Engineer: The target is a bacterial addiction module toxin of the RelE/StbE family: MSKWRVKLKGSAAKSLKSLDTGTKQRIERFIGQLIETDNPRSHGKALQGKRYAGLWRYRIGDYRLICQIKDSELIILLLEIGHRKDVYK

The starting design is an 88-residue minibinder: SESAFRRLVKAFFKAARSLDPDKKEIKRNAANVARILKSAEKKPEDKDEALQKAQDFLDDYEDELDPETLQELRDYLSDAEKEVAKEQ

This is the structural model for those sequences.
Amino acid sequence: MSKWRVKLKGSAAKSLKSLDTGTKQRIERFIGQLIETDNPRSHGKALQGKRYAGLWRYRIGDYRLICQIKDSELIILLLEIGHRKDVYK
Amino acid sequence: SESAFRRLVKAFFKAARSLDPDKKEIKRNAANVARILKSAEKKPEDKDEALQKAQDFLDDYEDELDPETLQELRDYLSDAEKEVAKEQ
């Protein structure tokens, strides 16, 4: 049995706080699911390329979460939250 | 003897120009991806990131793109990915 924890980088925490209530609740519910699963990778896609090794993308509606999965610490580090309209800049 | 990566760049610019002007989000982001791909032609270390952005774009908008355009871009992307893999 594994007990995953989610931590937010400061910029991601600020992004989350700035979202409307409904979207924030959807993302928080998804984060709760990640904590309860022993296979957090099953809900996301690994980013390609050496520069992005160990990074994972999750899709919640029009939002994208970029996380680093630290298996030895059982930590899912949320690095970024972005709206799909804004992630191609 | 044009590279597969360059063909992908051209295909994304063509798609961005051909998209319905009323679909501003998709059109802008296609152009942004085209510029990211173009920049990576000169920076080999950035090609994996650029290809990832192209893949993400096609996944994000697959239900809103013309199916023929979507398949064409996926084919160009696949060719470019194979080319870049051989360079490594």

How does it sit?

Analyst: Every structure and outcome here is computed, and none reflects a measured affinity. Binder helices 2 and 3 surround target Tyr88 with Asn29, Asn32, Val33, Asp56 and Phe57. Acidic side chains face a basic surface: binder Asp60 forms salt bridges with target Arg59 and Arg64, and binder Glu25 and Glu64 with target Arg84.

Engineer: What happens with binder edits asparagine 29 to aspartate, isoleucine 36 to valine, aspartate 48 to glutamate and aspartate 60 to glutamine?

Analyst: Predicted binding is greatly reduced against the parent, meaning the best design so far. No reliable pose emerges. Neutralizing Asp60 is a plausible cause, but the edits aren't separated.

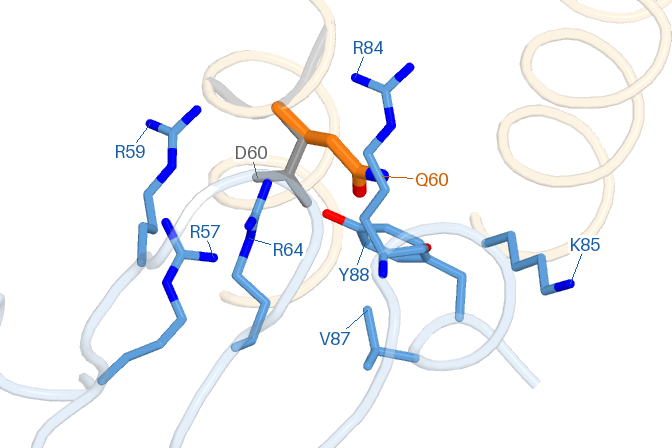
Aspartate 60 to glutamine, overlaid on the parent's pose near target Arg59 and Arg64, with the old side chain gray, the new orange and target residues blue. These views use one predicted model apiece and draw its polar contacts as dashes; the text goes by what most predictions agree on, which may be fewer bonds.

Engineer: And isoleucine 36 to leucine with aspartate 60 to glutamate?

Analyst: The predicted effect is negative. Leu36 still only grazes target Tyr88. Glu60 keeps the salt bridges and adds target Arg57, but loses the hydrogen bond to Tyr88, while binder Asp46 and Glu49 lose their bridges to target Arg51. The longer side chain may shift helix 3.

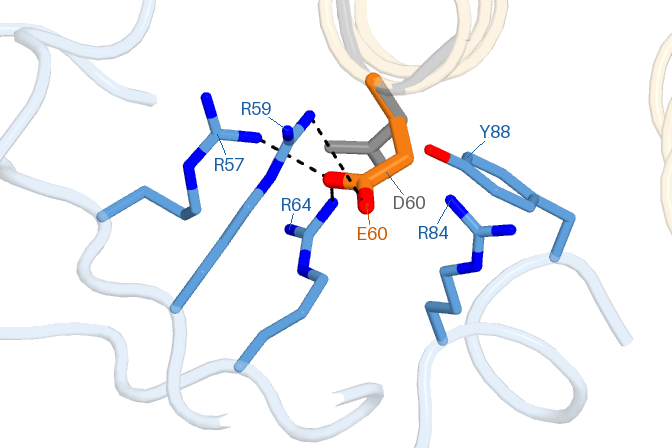
Aspartate 60 to glutamate near target Arg57, Arg59 and Arg64, with the parent overlaid on the new pose.

Engineer: Valine 33 to methionine and glutamine 52 to methionine?

Analyst: This is expected to be a much weaker binder, and its placement is uncertain. Met33 may crowd target Tyr88, and Met52 cannot replace glutamine's hydrogen bond to the target Gln48 backbone.

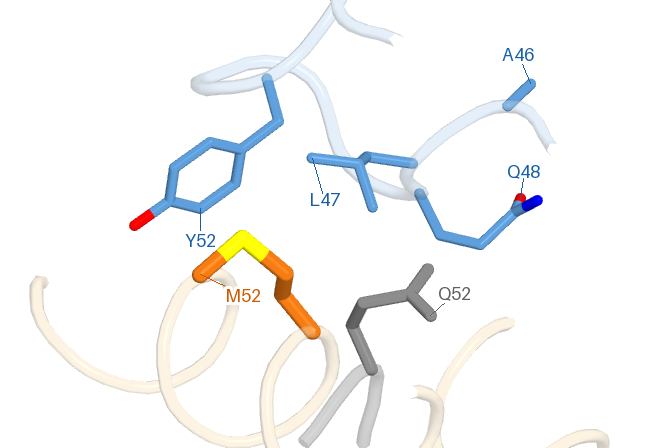
Glutamine 52 to methionine beside target Leu47 and Gln48.

Engineer: What about arginine 28 to glutamate alone?

Analyst: Predicted binding is improved, and this becomes the parent. Neither side chain contacts the target steadily, though binder Asp60 gains a salt bridge to target Arg57 and packing against Arg84. A more negative binder may suit this basic surface.

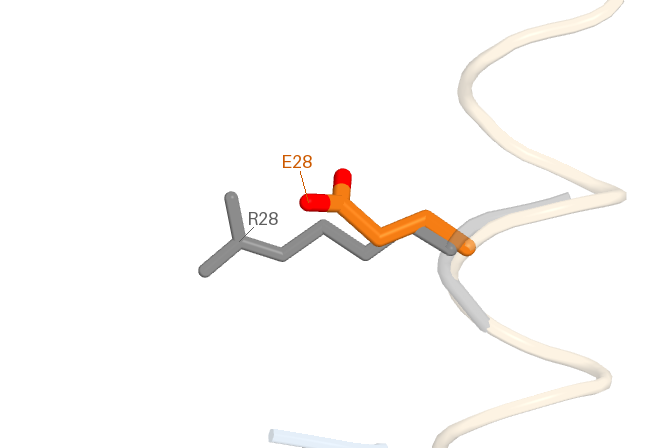
Arginine 28 to glutamate, with no target residue close enough to draw.

Engineer: Glutamate 49 to glycine and tyrosine 61 to isoleucine?

Analyst: The predicted effect is strongly negative, with no dependable pose. Glu49 pairs with target Arg51 in the parent, and Tyr61 rests on target Arg84. Disturbing either could matter, and glycine may loosen the helix.

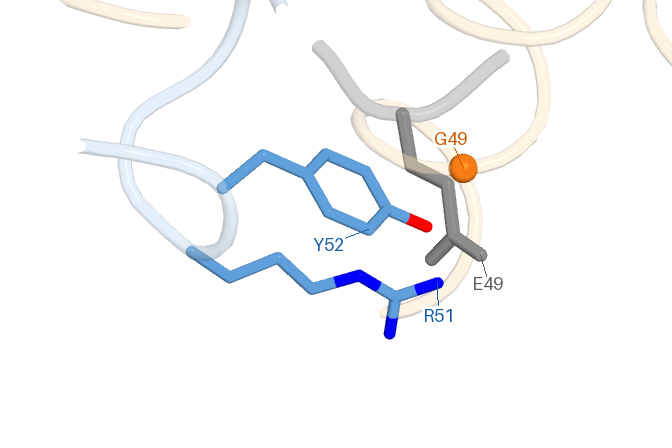
Glutamate 49 to glycine near target Arg51 and Tyr52.

Engineer: How does glutamate 62 to proline fare?

Analyst: Predicted binding is sharply reduced. Glu62 only brushes target Arg59, and proline makes no steady contact, so distortion of helix 3 is the likelier cause. Elsewhere, binder Glu25 loses target Arg84 and Lys85.

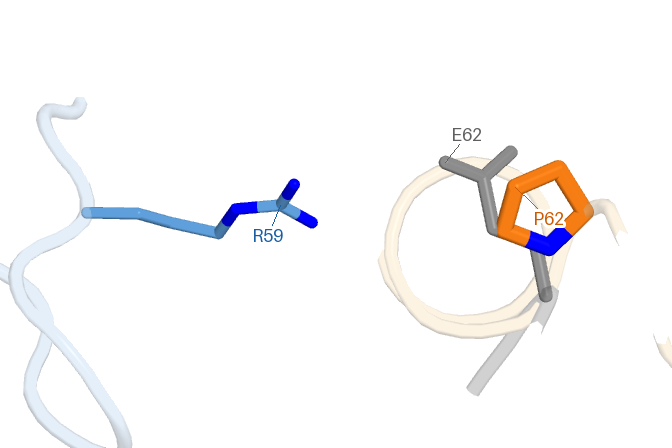
Glutamate 62 to proline near target Arg59.

Engineer: Glutamate 25 to aspartate, aspartate 48 to threonine, glutamate 49 to valine and aspartate 60 to proline?

Analyst: A much weaker binder is expected, and it cannot be placed reliably. The edits shorten a partner of target Arg84 and remove acids facing target Arg51, Arg57, Arg59 and Arg64, so several could contribute.

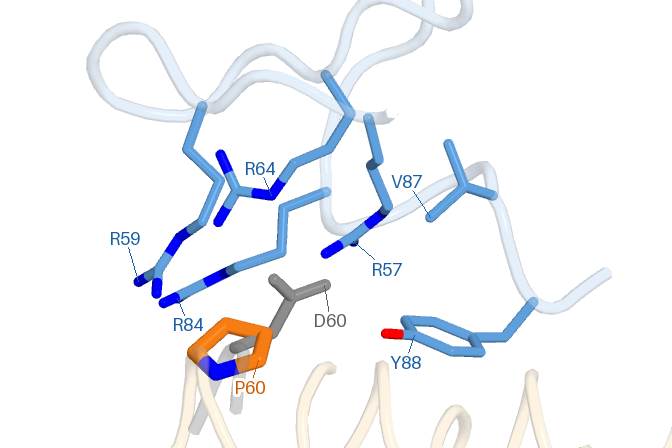
Aspartate 60 to proline, overlaid on the parent's pose near target Arg57, Arg59 and Arg64.

Engineer: And aspartate 60 to proline by itself?

Analyst: That alone greatly reduces predicted binding, again leaving no trustworthy pose. Proline removes the carboxylate serving the target's arginine cluster and Tyr88, and may also bend the helix.

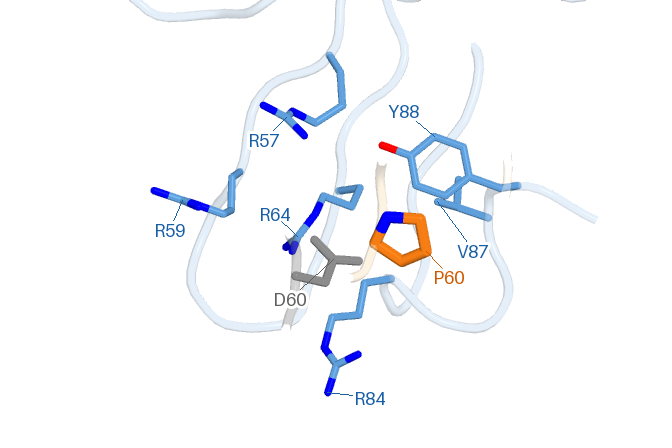
Aspartate 60 to proline among target Arg57, Arg59, Arg64 and Tyr88.

Engineer: Aspartate 48 to asparagine, glutamate 49 to methionine, glutamine 52 to aspartate and aspartate 60 to glutamine?

Analyst: The predicted effect is strongly negative, and the pose is unresolved. Glutamine suits helices but cannot form Asp60's salt bridges. That fits a need for charge there, although the accompanying edits cloud the inference.

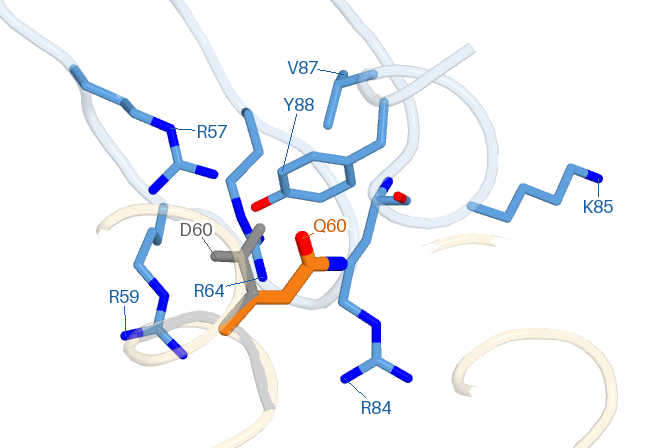
Aspartate 60 to glutamine, overlaid on the parent's pose near target Arg59, Arg64 and Tyr88.

Engineer: Glutamate 41 to leucine, glutamine 52 to asparagine, glutamine 55 to aspartate and aspartate 56 to methionine?

Analyst: This is expected to be a stronger binder, and all four edits carry forward. Position 55, previously without a steady partner, now forms salt bridges with target Lys45 and Arg57. Met56 gives up a bridge to target Arg57 but still lies against it and Tyr88, as suits a flexible nonpolar chain. Asn52 preserves the hydrogen bond to target Gln48, and Leu41 stays off the interface. Binder Asp60 loses its bridges to target Arg57 and Arg59, so the gain comes with a trade, and no single edit can claim it.

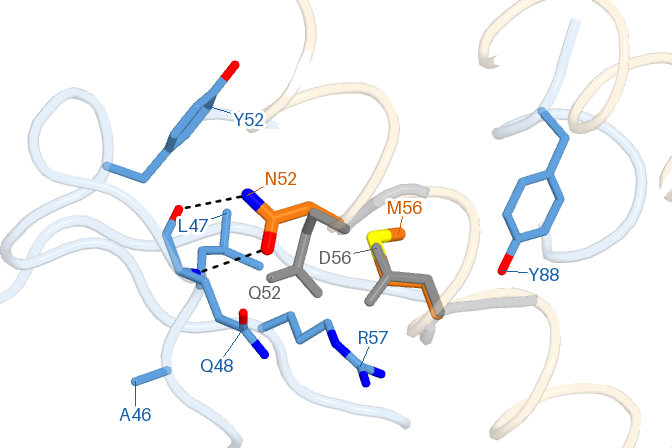
Aspartate 56 to methionine and glutamine 52 to asparagine near target Leu47, Gln48, Arg57 and Tyr88.

Engineer: Glutamate 25 to serine, asparagine 29 to aspartate, asparagine 32 to isoleucine and glutamate 45 to glutamine?

Analyst: Predicted binding is greatly reduced. Positions 29 and 32 still touch target Tyr88, and 45 keeps its backbone hydrogen bond to target Arg51. Ser25 loses glutamate's contacts with target Arg84 and Lys85, making it the clearest suspect.

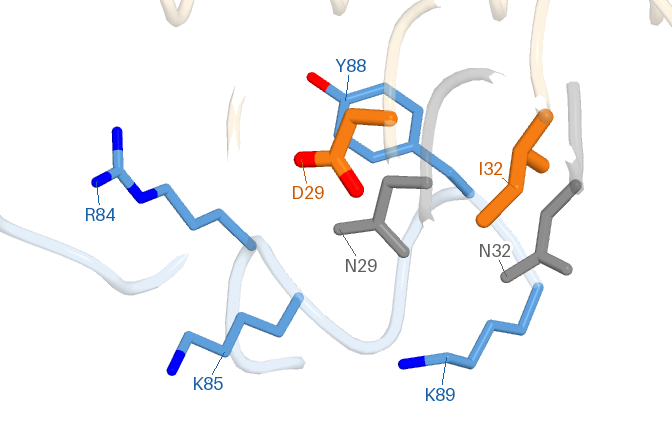
Asparagine 29 to aspartate and asparagine 32 to isoleucine near target Lys85 and Tyr88.

Engineer: Isoleucine 36 to phenylalanine, asparagine 52 to leucine, aspartate 59 to glycine and glutamate 64 to glutamine?

Analyst: The predicted effect is heavily negative, without a credible pose. The parent's Asp59 pairs with target Lys45 and Arg57, and its Glu64 with target Arg84. Removing those charges along with Asn52's amide probably costs too much polar contact.

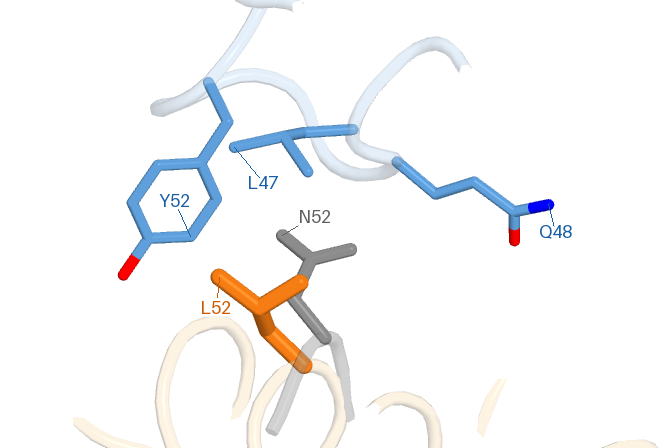
Asparagine 52 to leucine beside target Leu47, Gln48 and Tyr52.

Engineer: Lysine 38 to arginine, aspartate 55 to glutamine, methionine 56 to aspartate and phenylalanine 57 to leucine?

Analyst: This variant is expected to be a far weaker binder. Gln55 loses the bridges to target Lys45 and Arg57, while Asp56 gains others to target Arg59 and Arg64. Leu57 still meets target Tyr88, and position 38 remains unengaged. The new bridges apparently don't compensate for losing the acid at 55, methionine or the aromatic ring.

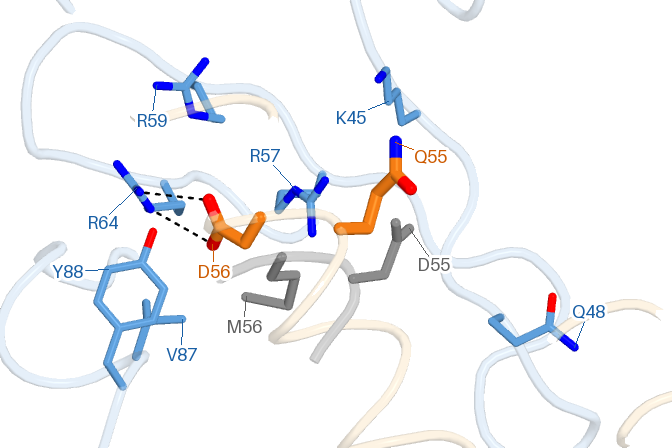
Methionine 56 to aspartate and aspartate 55 to glutamine near target Lys45, Arg57, Arg64 and Tyr88.

Engineer: What about glutamate 45 to aspartate with lysine 53 to glutamate?

Analyst: Predicted binding is much reduced. Position 45 keeps its backbone bond to target Arg51. Glu53 gains a salt bridge to target Arg64, but loses lysine's hydrogen bond to the target Val87 backbone and its packing against Tyr88. Those contacts may be worth more than extra negative charge.

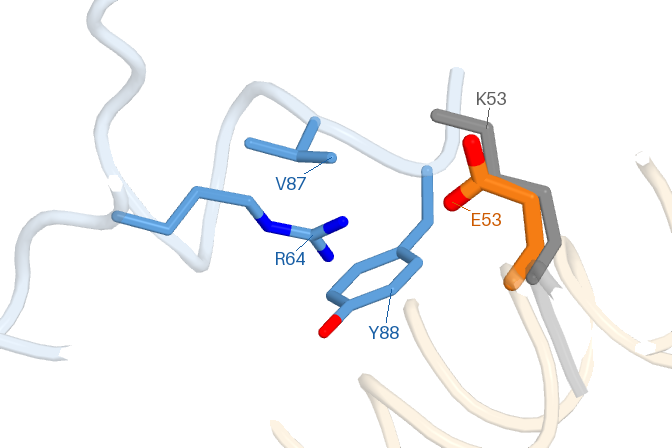
Lysine 53 to glutamate near target Arg64, Val87 and Tyr88.

Engineer: Serine 18 to alanine, leucine 41 to glutamate, methionine 56 to glutamate and glutamate 64 to aspartate?

Analyst: A strongly negative effect is predicted, with no settled pose. Positions 18 and 41 lack steady contacts in the parent. Glu56 would put charge against target Tyr88, and Asp64 may be too short to reach target Arg84.

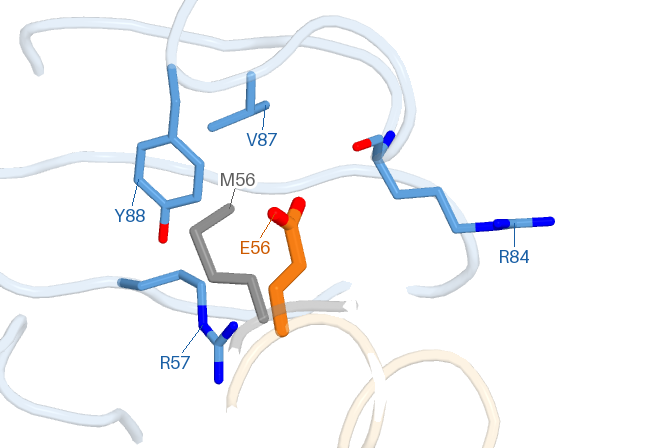
Methionine 56 to glutamate near target Arg57 and Tyr88.

Engineer: Glutamate 45 to lysine and glutamate 62 to isoleucine?

Analyst: Predicted binding is greatly reduced, which the contacts hardly explain. Lys45 keeps the backbone bond to target Arg51, Ile62 loses only a glancing touch on target Arg59, and binder Asp60 loses packing against target Arg64. The more positive net charge may be responsible.

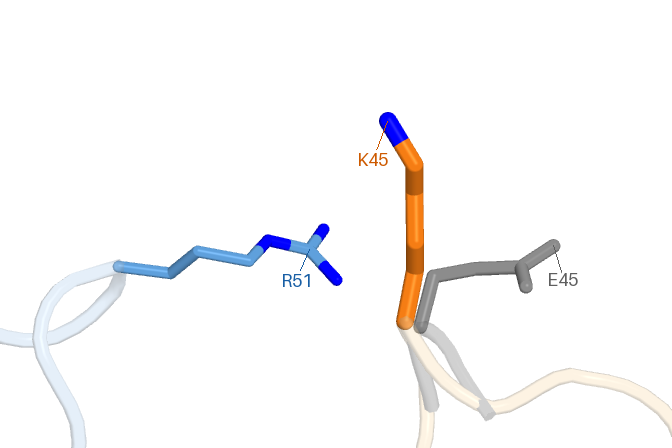
Glutamate 45 to lysine beside target Arg51.

Engineer: Valine 9 to threonine and glutamate 81 to arginine?

Analyst: The predicted effect is positive, making this the parent. Position 9 has no steady contact either way. Arg81, on helix 4, still leans on target Gln48 but lacks glutamate's hydrogen bond. Binder Asp60 regains its bridges to target Arg57 and Arg59, while binder Asp55 loses Arg57. The benefit may be indirect, and net charge doesn't explain it.

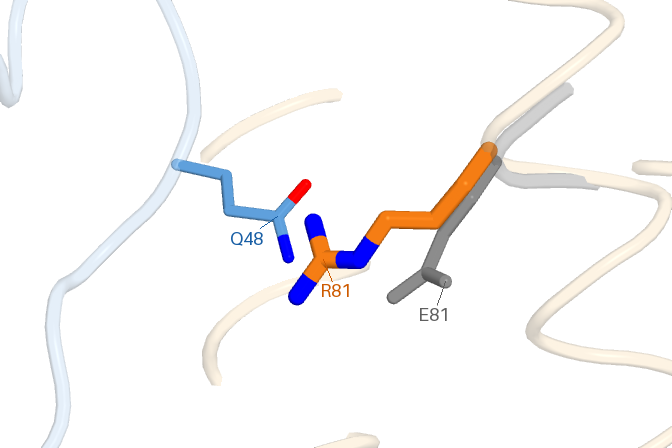
Glutamate 81 to arginine beside target Gln48.

Engineer: Valine 33 to tyrosine, aspartate 48 to tyrosine, asparagine 52 to glutamine and glutamate 62 to aspartate?

Analyst: A far weaker binder is expected, with no reliable placement. Glutamine at 52 makes similar contacts to asparagine in earlier parents, so suspicion falls more on the bulky tyrosines, which may crowd target Tyr88 and Gly49.

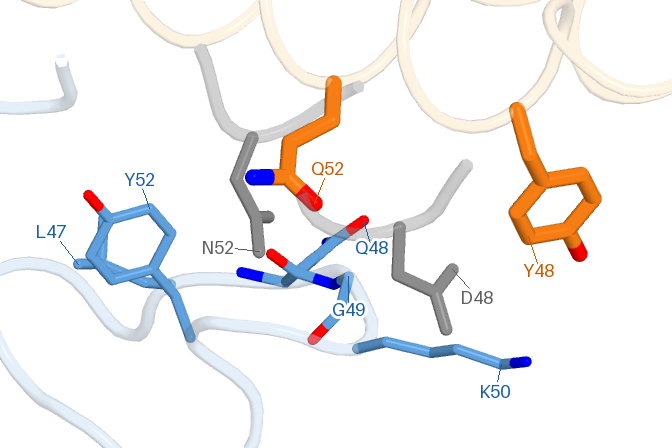
Asparagine 52 to glutamine and aspartate 48 to tyrosine near target Gln48, Gly49 and Tyr52.

Engineer: And methionine 56 to aspartate alone?

Analyst: Predicted binding is reduced. Asp56 still touches target Tyr88 and adds salt bridges to target Arg57 and Arg64. However, binder Asp60 loses its bridge to Arg57, and binder Lys53 its packing against Tyr88. This trial isolates a preference for methionine, perhaps because it packs without competing for Asp60's partners.

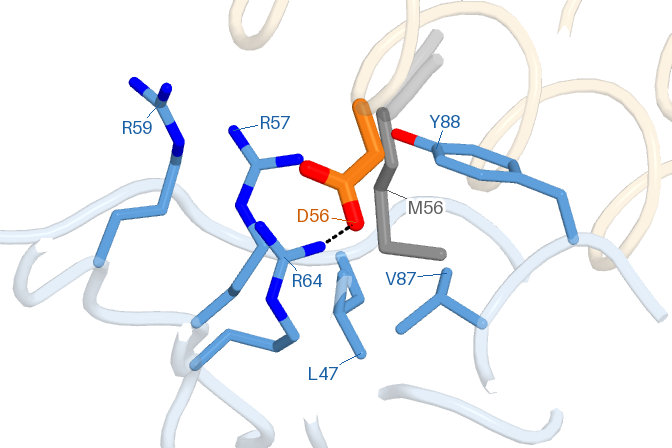
Methionine 56 to aspartate near target Arg57, Arg64 and Tyr88.

Engineer: Which design comes out best overall?

Analyst: The current parent, with predicted binding greatly improved over the start: SESAFRRLTKAFFKAARSLDPDKKEIKENAANVARILKSALKKPEDKDEALNKADMFLDDYEDELDPETLQELRDYLSDARKEVAKEQ

It carries arginine 28 to glutamate, glutamate 41 to leucine, glutamine 52 to asparagine, glutamine 55 to aspartate, aspartate 56 to methionine, valine 9 to threonine and glutamate 81 to arginine. Its interface is modelled with confidence.

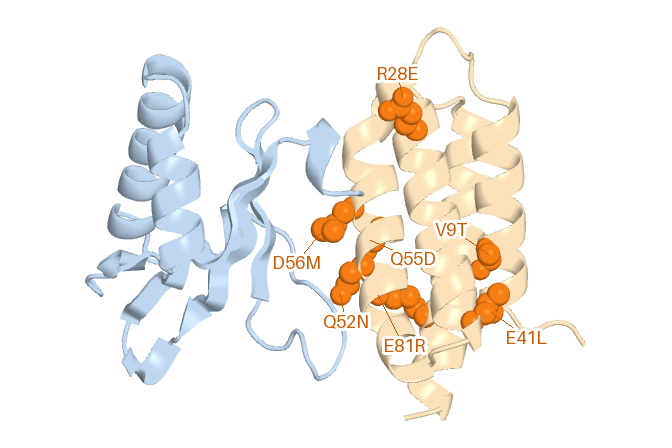
The whole final complex, with the target pale blue, the binder pale orange and side chains that differ from the start as orange spheres.

Engineer: So what does this target want from a binder?

Analyst: The predictions favor well-placed acids: Asp60 facing target Arg57, Arg59 and Arg64, Asp55 and Asp59 facing target Lys45, and Glu25 and Glu64 facing target Arg84. Around target Tyr88, they favor packing from a small Val33, a flexible Met56, an aromatic Phe57 and Lys53, which also bonds to the target Val87 backbone. An amide at binder position 52 suits the target Gln48 backbone. Positions 56 and 60 have support from single edits, while the other preferences are inferred from grouped edits and contacts.

They disfavor proline in helix 3, removal of the paired acids and, less certainly, bulky residues at 33 and 48. Extra salt bridges are not automatically a gain, since designs with an acid at 53 or 56 form them and still have reduced predicted binding.